Designing a minibinder for a DUF551 domain-containing protein

How can a small helical protein satisfy a surface that mixes bulky rings with charges and polar groups? That is the problem posed by this site on a DUF551 domain-containing protein from Agaricineae. The target's Trp47, Trp120 and Trp121 offer broad faces for packing, while its Arg65, Arg84 and Lys89 carry positive charge, and burying a charge without a partner is costly.

Target sequence: MVYKAAGYKLSVAQAQAWIKQATGKECPGPDIPDVLKRILKDANINWLAICGTSYEGKDTILVVRHQGEDRNSTMENCIPANERPQDKKAKGIFLEMSGLKDEEVEWVTIPDPYGDLNPWWIG

Starting binder sequence: GLSAGEIAINAIKKALKNGASRKELKKVLIEAYELLKNNEASSEDFYDLQDAYLDATLEVEAREKQ

The binder's second helix lies against the target's Trp120 and Trp121, and its third runs from the target's Asp70 past His66 and Arg84 to Trp47. Every structure and binding effect described here comes from a prediction model, not a laboratory measurement. Each trial mutates the best binder so far, called the template.

Trial 1. Q: What is the impact of R22K+S43A+L58S on binding? A: Predicted strength falls sharply, and no reliable pose emerges. In the template, binder Arg22 hydrogen-bonds to target Asn44 and Asn46, while binder Ser43 and Leu58 rest against target Asp70 and Trp47, respectively. Lysine offers fewer hydrogen-bonding options and serine less greasy surface, but the blame cannot be divided.

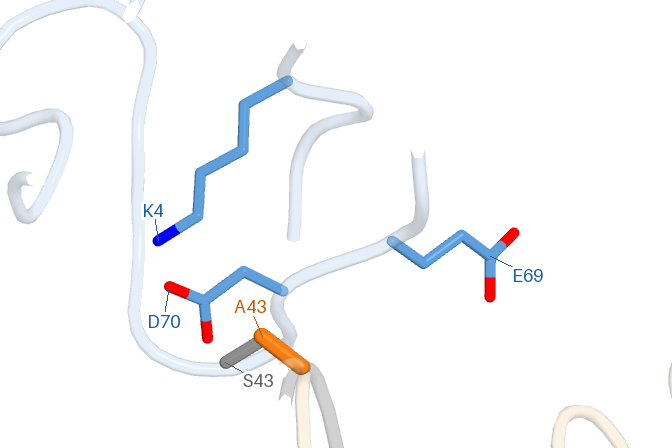
S43A beside target Lys4, Glu69 and Asp70, with the old side chain gray, the new one orange and target residues blue. The close-ups each come from a single predicted structure, whose polar contacts are dashed; some don't hold up in repeat predictions, and the text doesn't count them.

Trial 2. Q: Is Y33S a gain, a loss or neutral? A: A large predicted loss. Binder Tyr33, in the second helix, hydrogen-bonds to target Gln67 and packs against Trp121. With serine the model cannot place the binder confidently, suggesting that so short a side chain leaves an important space unfilled.

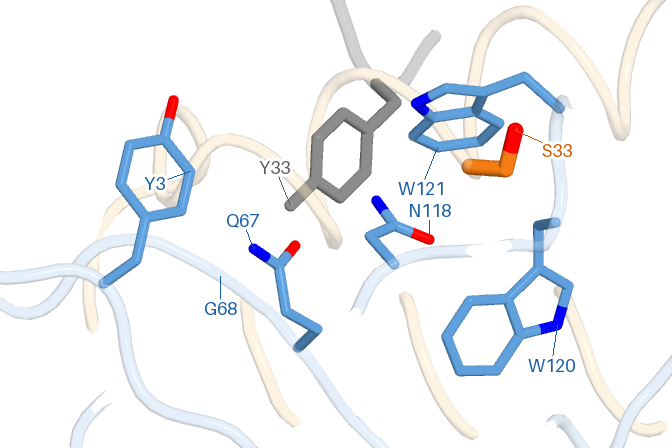
Y33S laid onto the template's pose, with target Gln67, Trp120 and Trp121.

Trial 3. Q: Does G5I+D48L+T57E compromise binding relative to the template? A: Yes, severely, in the prediction, which yields no dependable pose. Binder Gly5 has no steady target contact. Leucine cannot keep binder Asp48's salt bridge to target Arg84, and glutamate puts a charge where binder Thr57 meets target Trp47. Either could hurt, though neither is tested alone.

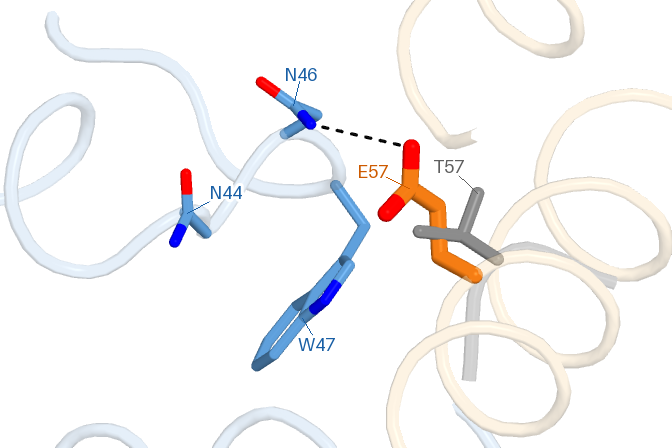
T57E with target Asn44, Asn46 and Trp47.

Trial 4. Q: Would L54F make a stronger or weaker candidate? A: Stronger, the model suggests. In the third helix, binder Leu54 packs against target Trp47 and Gln86; phenylalanine keeps both and also reaches Lys89 and Ala90. Binder Leu58 trades target Trp47 for Lys89, and binder Asp55 loses its salt bridge to that lysine. Fuller packing by the ring apparently outweighs this loss. L54F enters the template.

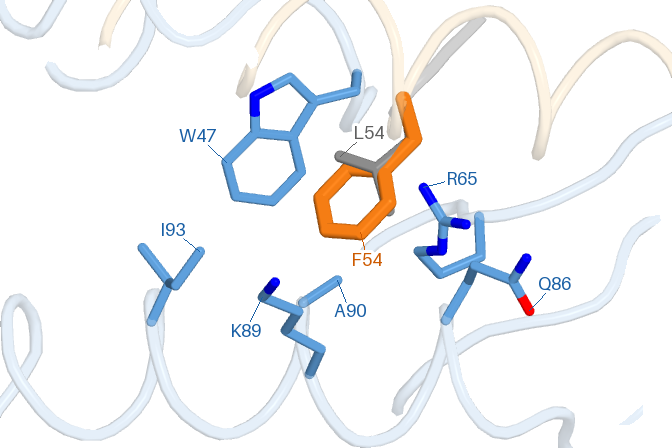
L54F among target Trp47, Gln86, Lys89 and Ala90.

Trial 5. Q: How does A41T affect binding strength? A: It is about unchanged in the prediction. Ala41, in a binder loop, only grazes target Glu69. Threonine makes a backbone hydrogen bond to target Arg71, and binder Leu58 regains target Trp47, yet the added contacts bring no clear benefit. The template keeps alanine.

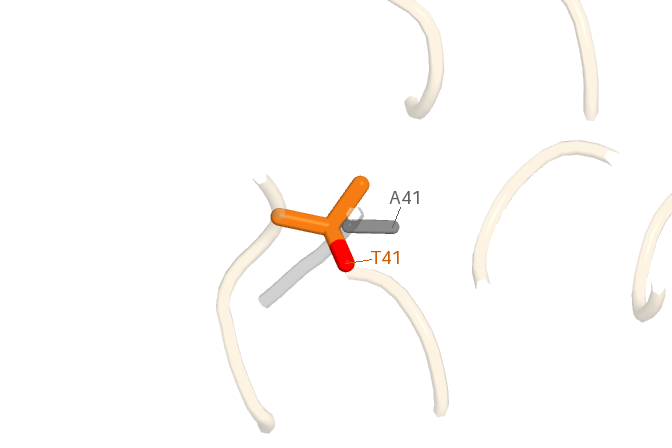
A41T, with no target residue close enough to be drawn.

Trial 6. Q: Gain, loss or neutral for L29M+Y33E+D55Y? A: A large computed loss. Binder positions 29 and 33 still touch target Trp121, and Glu33 adds Ile122. Binder Tyr55 packs against target Gln86 and Lys89 but lacks aspartate's hydrogen bond to Gln86, while binder Leu58 leaves Lys89. Replacing a ring with a charge beside hydrophobic residues is a plausible culprit, though not an isolated one.

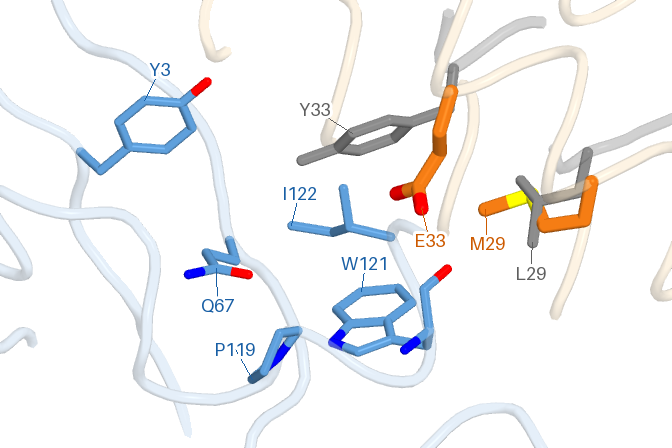
Y33E and L29M near target Gln67, Trp121 and Ile122.

Trial 7. Q: Does I30V weaken binding? A: No, it is predicted to match the template. Binder Ile30 only brushes target Trp121, and the shorter valine makes no steady contact. That marginal touch seems to contribute little, and the template is unchanged.

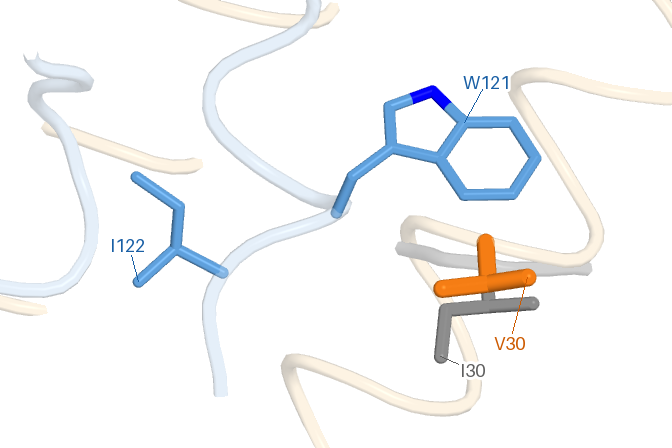
I30V near target Trp121 and Ile122.

Trial 8. Q: Is E40Q+Y47H+F54Y a stronger or weaker candidate? A: Much weaker, it seems, with no convincing modelled pose. Binder Glu40 scarcely meets target Arg71, but binder Tyr47 packs against target His66 and Ala81, and binder Phe54 sits between target Trp47 and Ala90. A smaller ring at 47 or a buried hydroxyl at 54 might disrupt that fit.

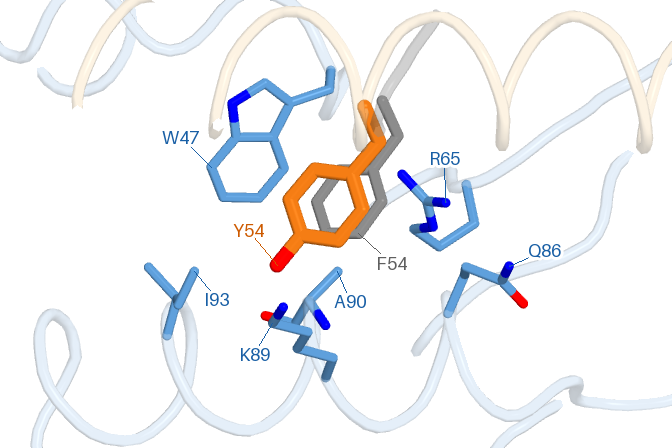
F54Y among target Trp47, Gln86, Lys89 and Ala90.

Trial 9. Q: What does E44A do to binding strength? A: Computed strength is essentially unaffected. Binder Glu44's salt bridge to target Arg84 dwindles to a slight touch, while binder Leu58 gains contact with target Ile93. The bridge may be dispensable because binder Asp48 also pairs with that arginine. The template retains glutamate.

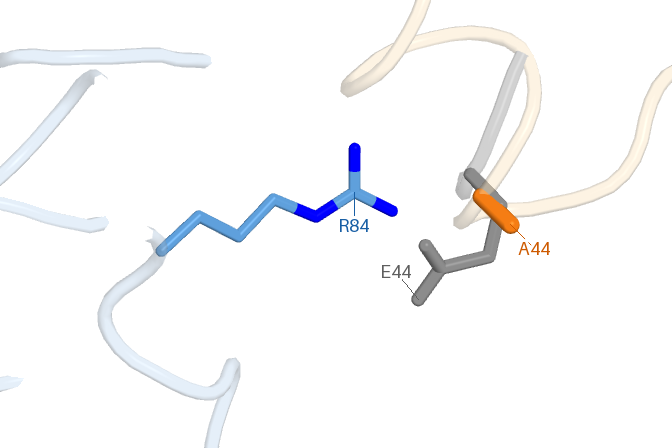
E44A beside target Arg84.

Trial 10. Q: Should Y33R be labelled a gain, a loss or neutral? A: A large predicted loss. Binder Tyr33 packs against target Trp121, whereas arginine only skims Asn46, Trp121, Ile122 and Gly123. The pose shifts: binder Ser43 moves from target Asp70 to Glu69, binder Arg22 leaves target Asn44, and binder Leu58 reaches target Ile93. Length alone apparently cannot replace a flat ring.

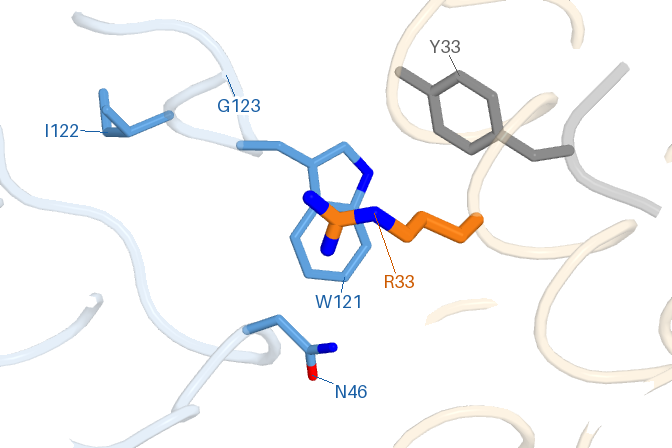
Y33R with the old binder laid onto the new pose, near target Asn46, Trp121, Ile122 and Gly123.

Trial 11. Q: Does R22Y+A41L+D48G compromise binding? A: Yes, heavily, according to the model, which finds no trustworthy pose. The mutations replace binder Arg22 against target Asn44, enlarge a peripheral loop residue and remove binder Asp48's salt bridge to target Arg84. Glycine may also loosen the helix. As in trial 3, Asp48 is suspect but never changes alone.

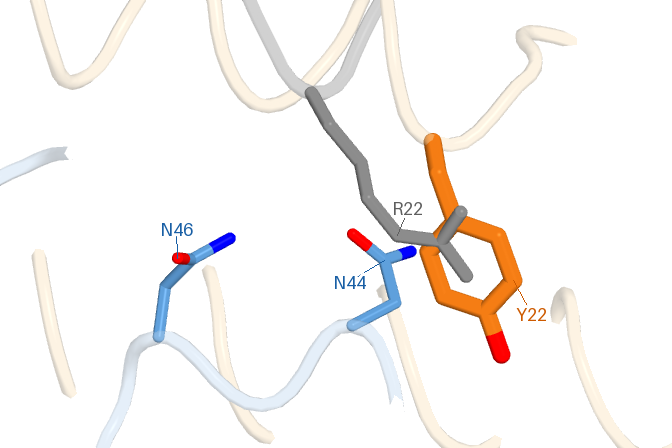
R22Y beside target Asn44 and Asn46.

Trial 12. Q: Would K26M+Q50Y+T57S bind more strongly or more weakly? A: More strongly, by prediction. Binder position 26 moves from target Trp121 to Trp120. Binder Tyr50 gives up glutamine's hydrogen bonds to target His66 and Gln67, packing against His66 and Trp120 instead. Binder Ser57 exchanges contact with target Trp47 for a hydrogen bond to Asn46. Elsewhere, binder Tyr33, Ser43 and Phe54 gain target Gly68, Lys4 and Arg65, respectively. Enclosing Trp120 with methionine and a ring may help, but the credit belongs to the set, which joins the template.

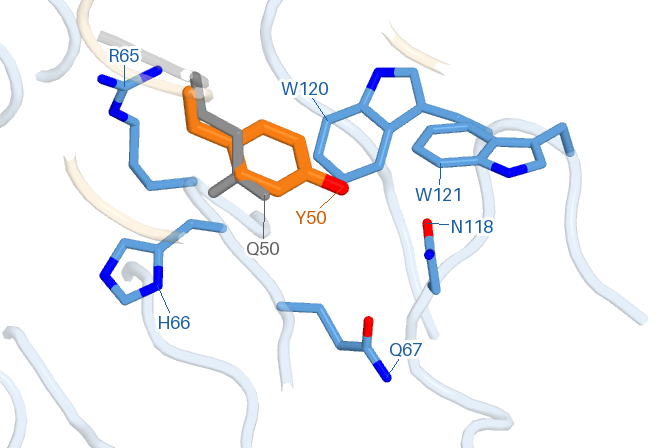
Q50Y among target His66, Gln67, Trp120 and Trp121.

Trial 13. Q: What is the effect of E44D+Y53R+F54S? A: Predicted binding drops steeply, leaving no credible pose. Binder Tyr53 hydrogen-bonds to target Asn46 and, like binder Phe54, packs against target Trp47. Losing both rings probably matters more than shortening binder Glu44, whose salt bridge appeared dispensable earlier.

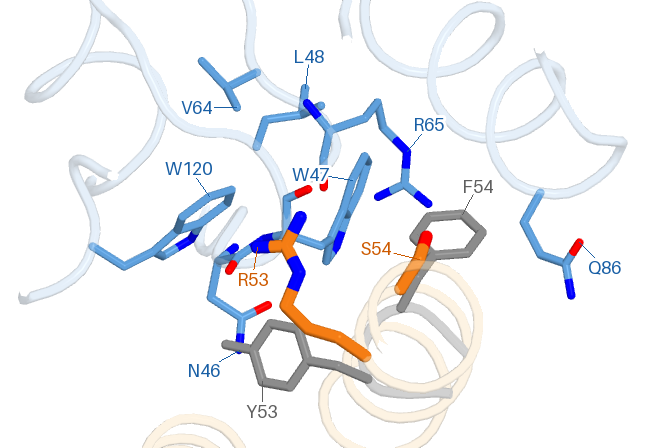
F54S and Y53R laid onto the template's pose, with target Asn46, Trp47, Arg65 and Gln86.

Trial 14. Q: Is E34D a gain, a loss or neutral? A: Neutral, as modelled. Binder Glu34 lies at the fringe of target Trp121, and aspartate keeps the charge without any steady contact. Little seems to depend on this touch, and the template stands.

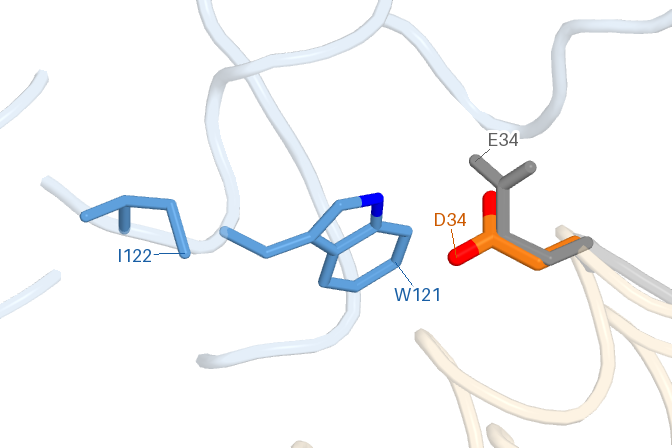
E34D near target Trp121 and Ile122.

Trial 15. Q: Does F46T+Y50N+F54Q impair binding? A: Yes, the predicted damage is large and the pose uncertain. Binder Phe46 covers target Gly68 and Glu69, binder Tyr50 spans target His66 and Trp120, and binder Phe54 adjoins target Trp47. Smaller polar replacements presumably strip much of the third helix's packing surface.

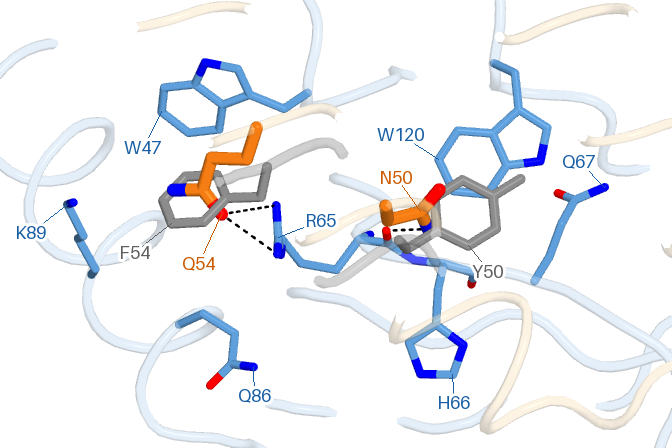
F54Q and Y50N near target Trp47, His66, Gln86 and Trp120.

Trial 16. Q: Is E40D+Y53K+D55E the stronger or weaker candidate? A: Weaker, the prediction suggests. Binder Asp40 loses touch with target Arg71. Binder Lys53 keeps the hydrogen bond to target Asn46's backbone but loses the one to its side chain, and trades Trp47 for Trp120. Binder Glu55 swaps a hydrogen bond to target Gln86 for a salt bridge to Lys89, while binder Tyr33 leaves target Gln67. The new contacts apparently fail to repay these losses.

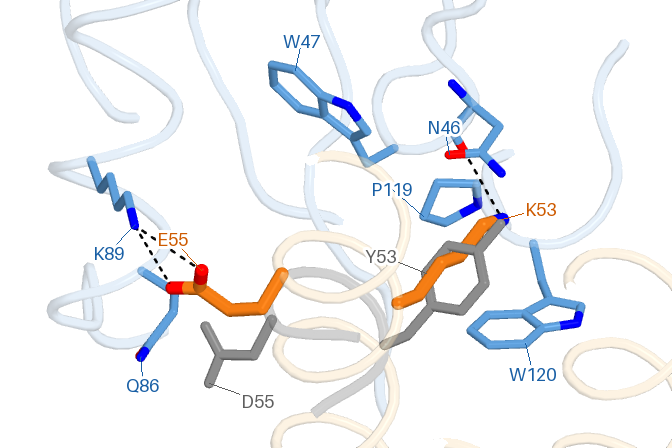
Y53K and D55E with target Asn46, Trp47, Gln86 and Lys89.

Trial 17. Q: How does Y33F change binding strength? A: Hardly at all, in the model. Binder Phe33 lacks tyrosine's hydrogen bond to target Gln67 but still packs against Gln67 and Gly68, touching Leu117 in place of Trp121. Set beside the serine and arginine results, this suggests that the ring matters more than its hydroxyl. The template keeps tyrosine.

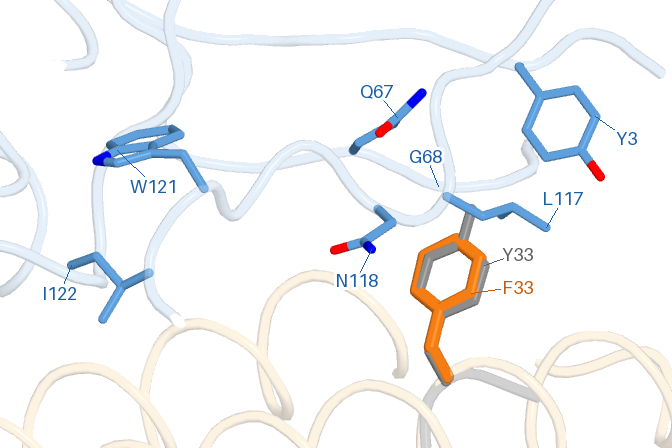
Y33F among target Gln67, Gly68, Leu117 and Trp121.

Trial 18. Q: Is M26I+F46G+F54D a gain, a loss or neutral? A: A large predicted loss, without a settled pose. Isoleucine reshapes the binder's contact with target Trp120, glycine removes the ring over target Gly68 and Glu69, and aspartate puts a charge beside target Trp47. Lost aromatic packing is a likely, though unisolated, cause.

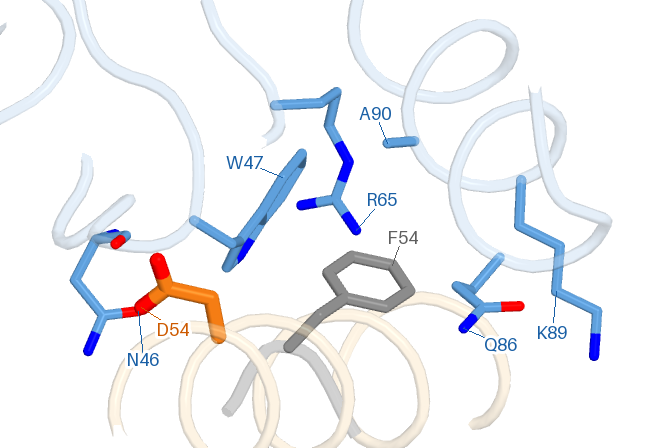
F54D among target Trp47, Arg65, Gln86 and Lys89.

Trial 19. Q: Does A41Q+F54V+S57M compromise binding? A: Yes, greatly, the model predicts, and it offers no firm pose. Binder Ala41 barely meets target Arg71, so the other mutations look more consequential. Valine is hydrophobic but probably too short to fill binder Phe54's place, and methionine cannot reproduce binder Ser57's hydrogen bond to target Asn46.

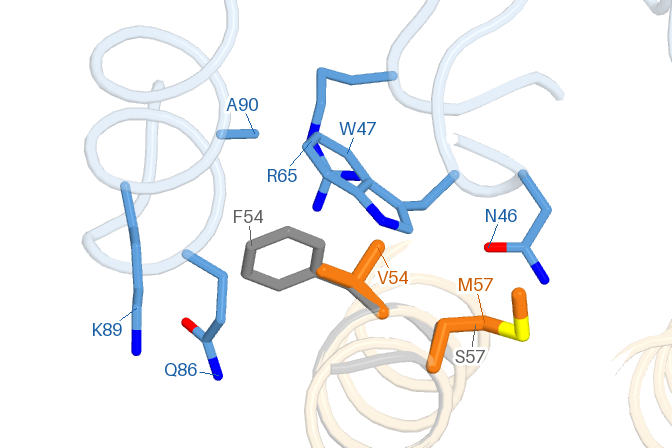
F54V and S57M laid onto the template's pose, with target Asn46, Trp47, Gln86 and Lys89.

The best design comes from trial 12 and carries K26M+Q50Y+L54F+T57S. It is predicted to bind far better than the starting binder, with a confidently modelled interface.

Final binder sequence: GLSAGEIAINAIKKALKNGASRKELMKVLIEAYELLKNNEASSEDFYDLYDAYFDASLEVEAREKQ

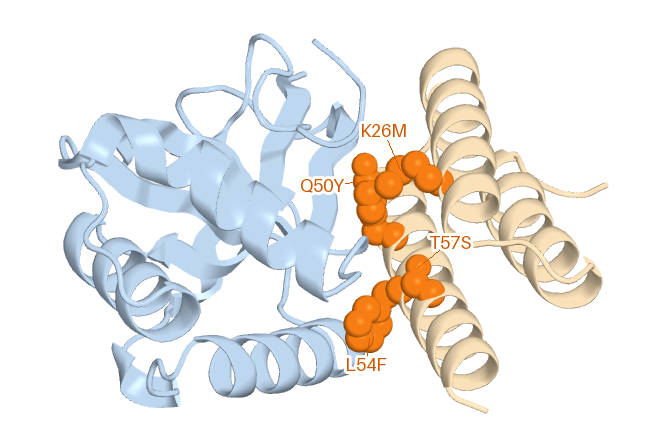
The final complex, with the target pale blue, the binder pale orange and the side chains that differ from the start as orange spheres.

So what does this target want? The predictions favor aromatic packing, most clearly phenylalanine at binder position 54, between target Trp47 and Ala90, and tyrosine or phenylalanine at binder position 33, near target Gln67. They also favor binder Met26, Tyr50 and Ser57 as a set, packing against target Trp120 and hydrogen-bonding to Asn46. Binder Phe46, Tyr47 and Tyr53 look worth keeping, although they change only alongside other residues.

Around the rings, the favored design pairs binder Asp48 with target Arg84, and binder Asp51 with target Arg65 and Arg84. Binder positions 30, 34, 41 and 44 tolerate the modest single changes tried. Above all, the predictions argue against replacing the interface rings with small or charged side chains, and against assuming that another hydrogen bond or salt bridge must improve binding.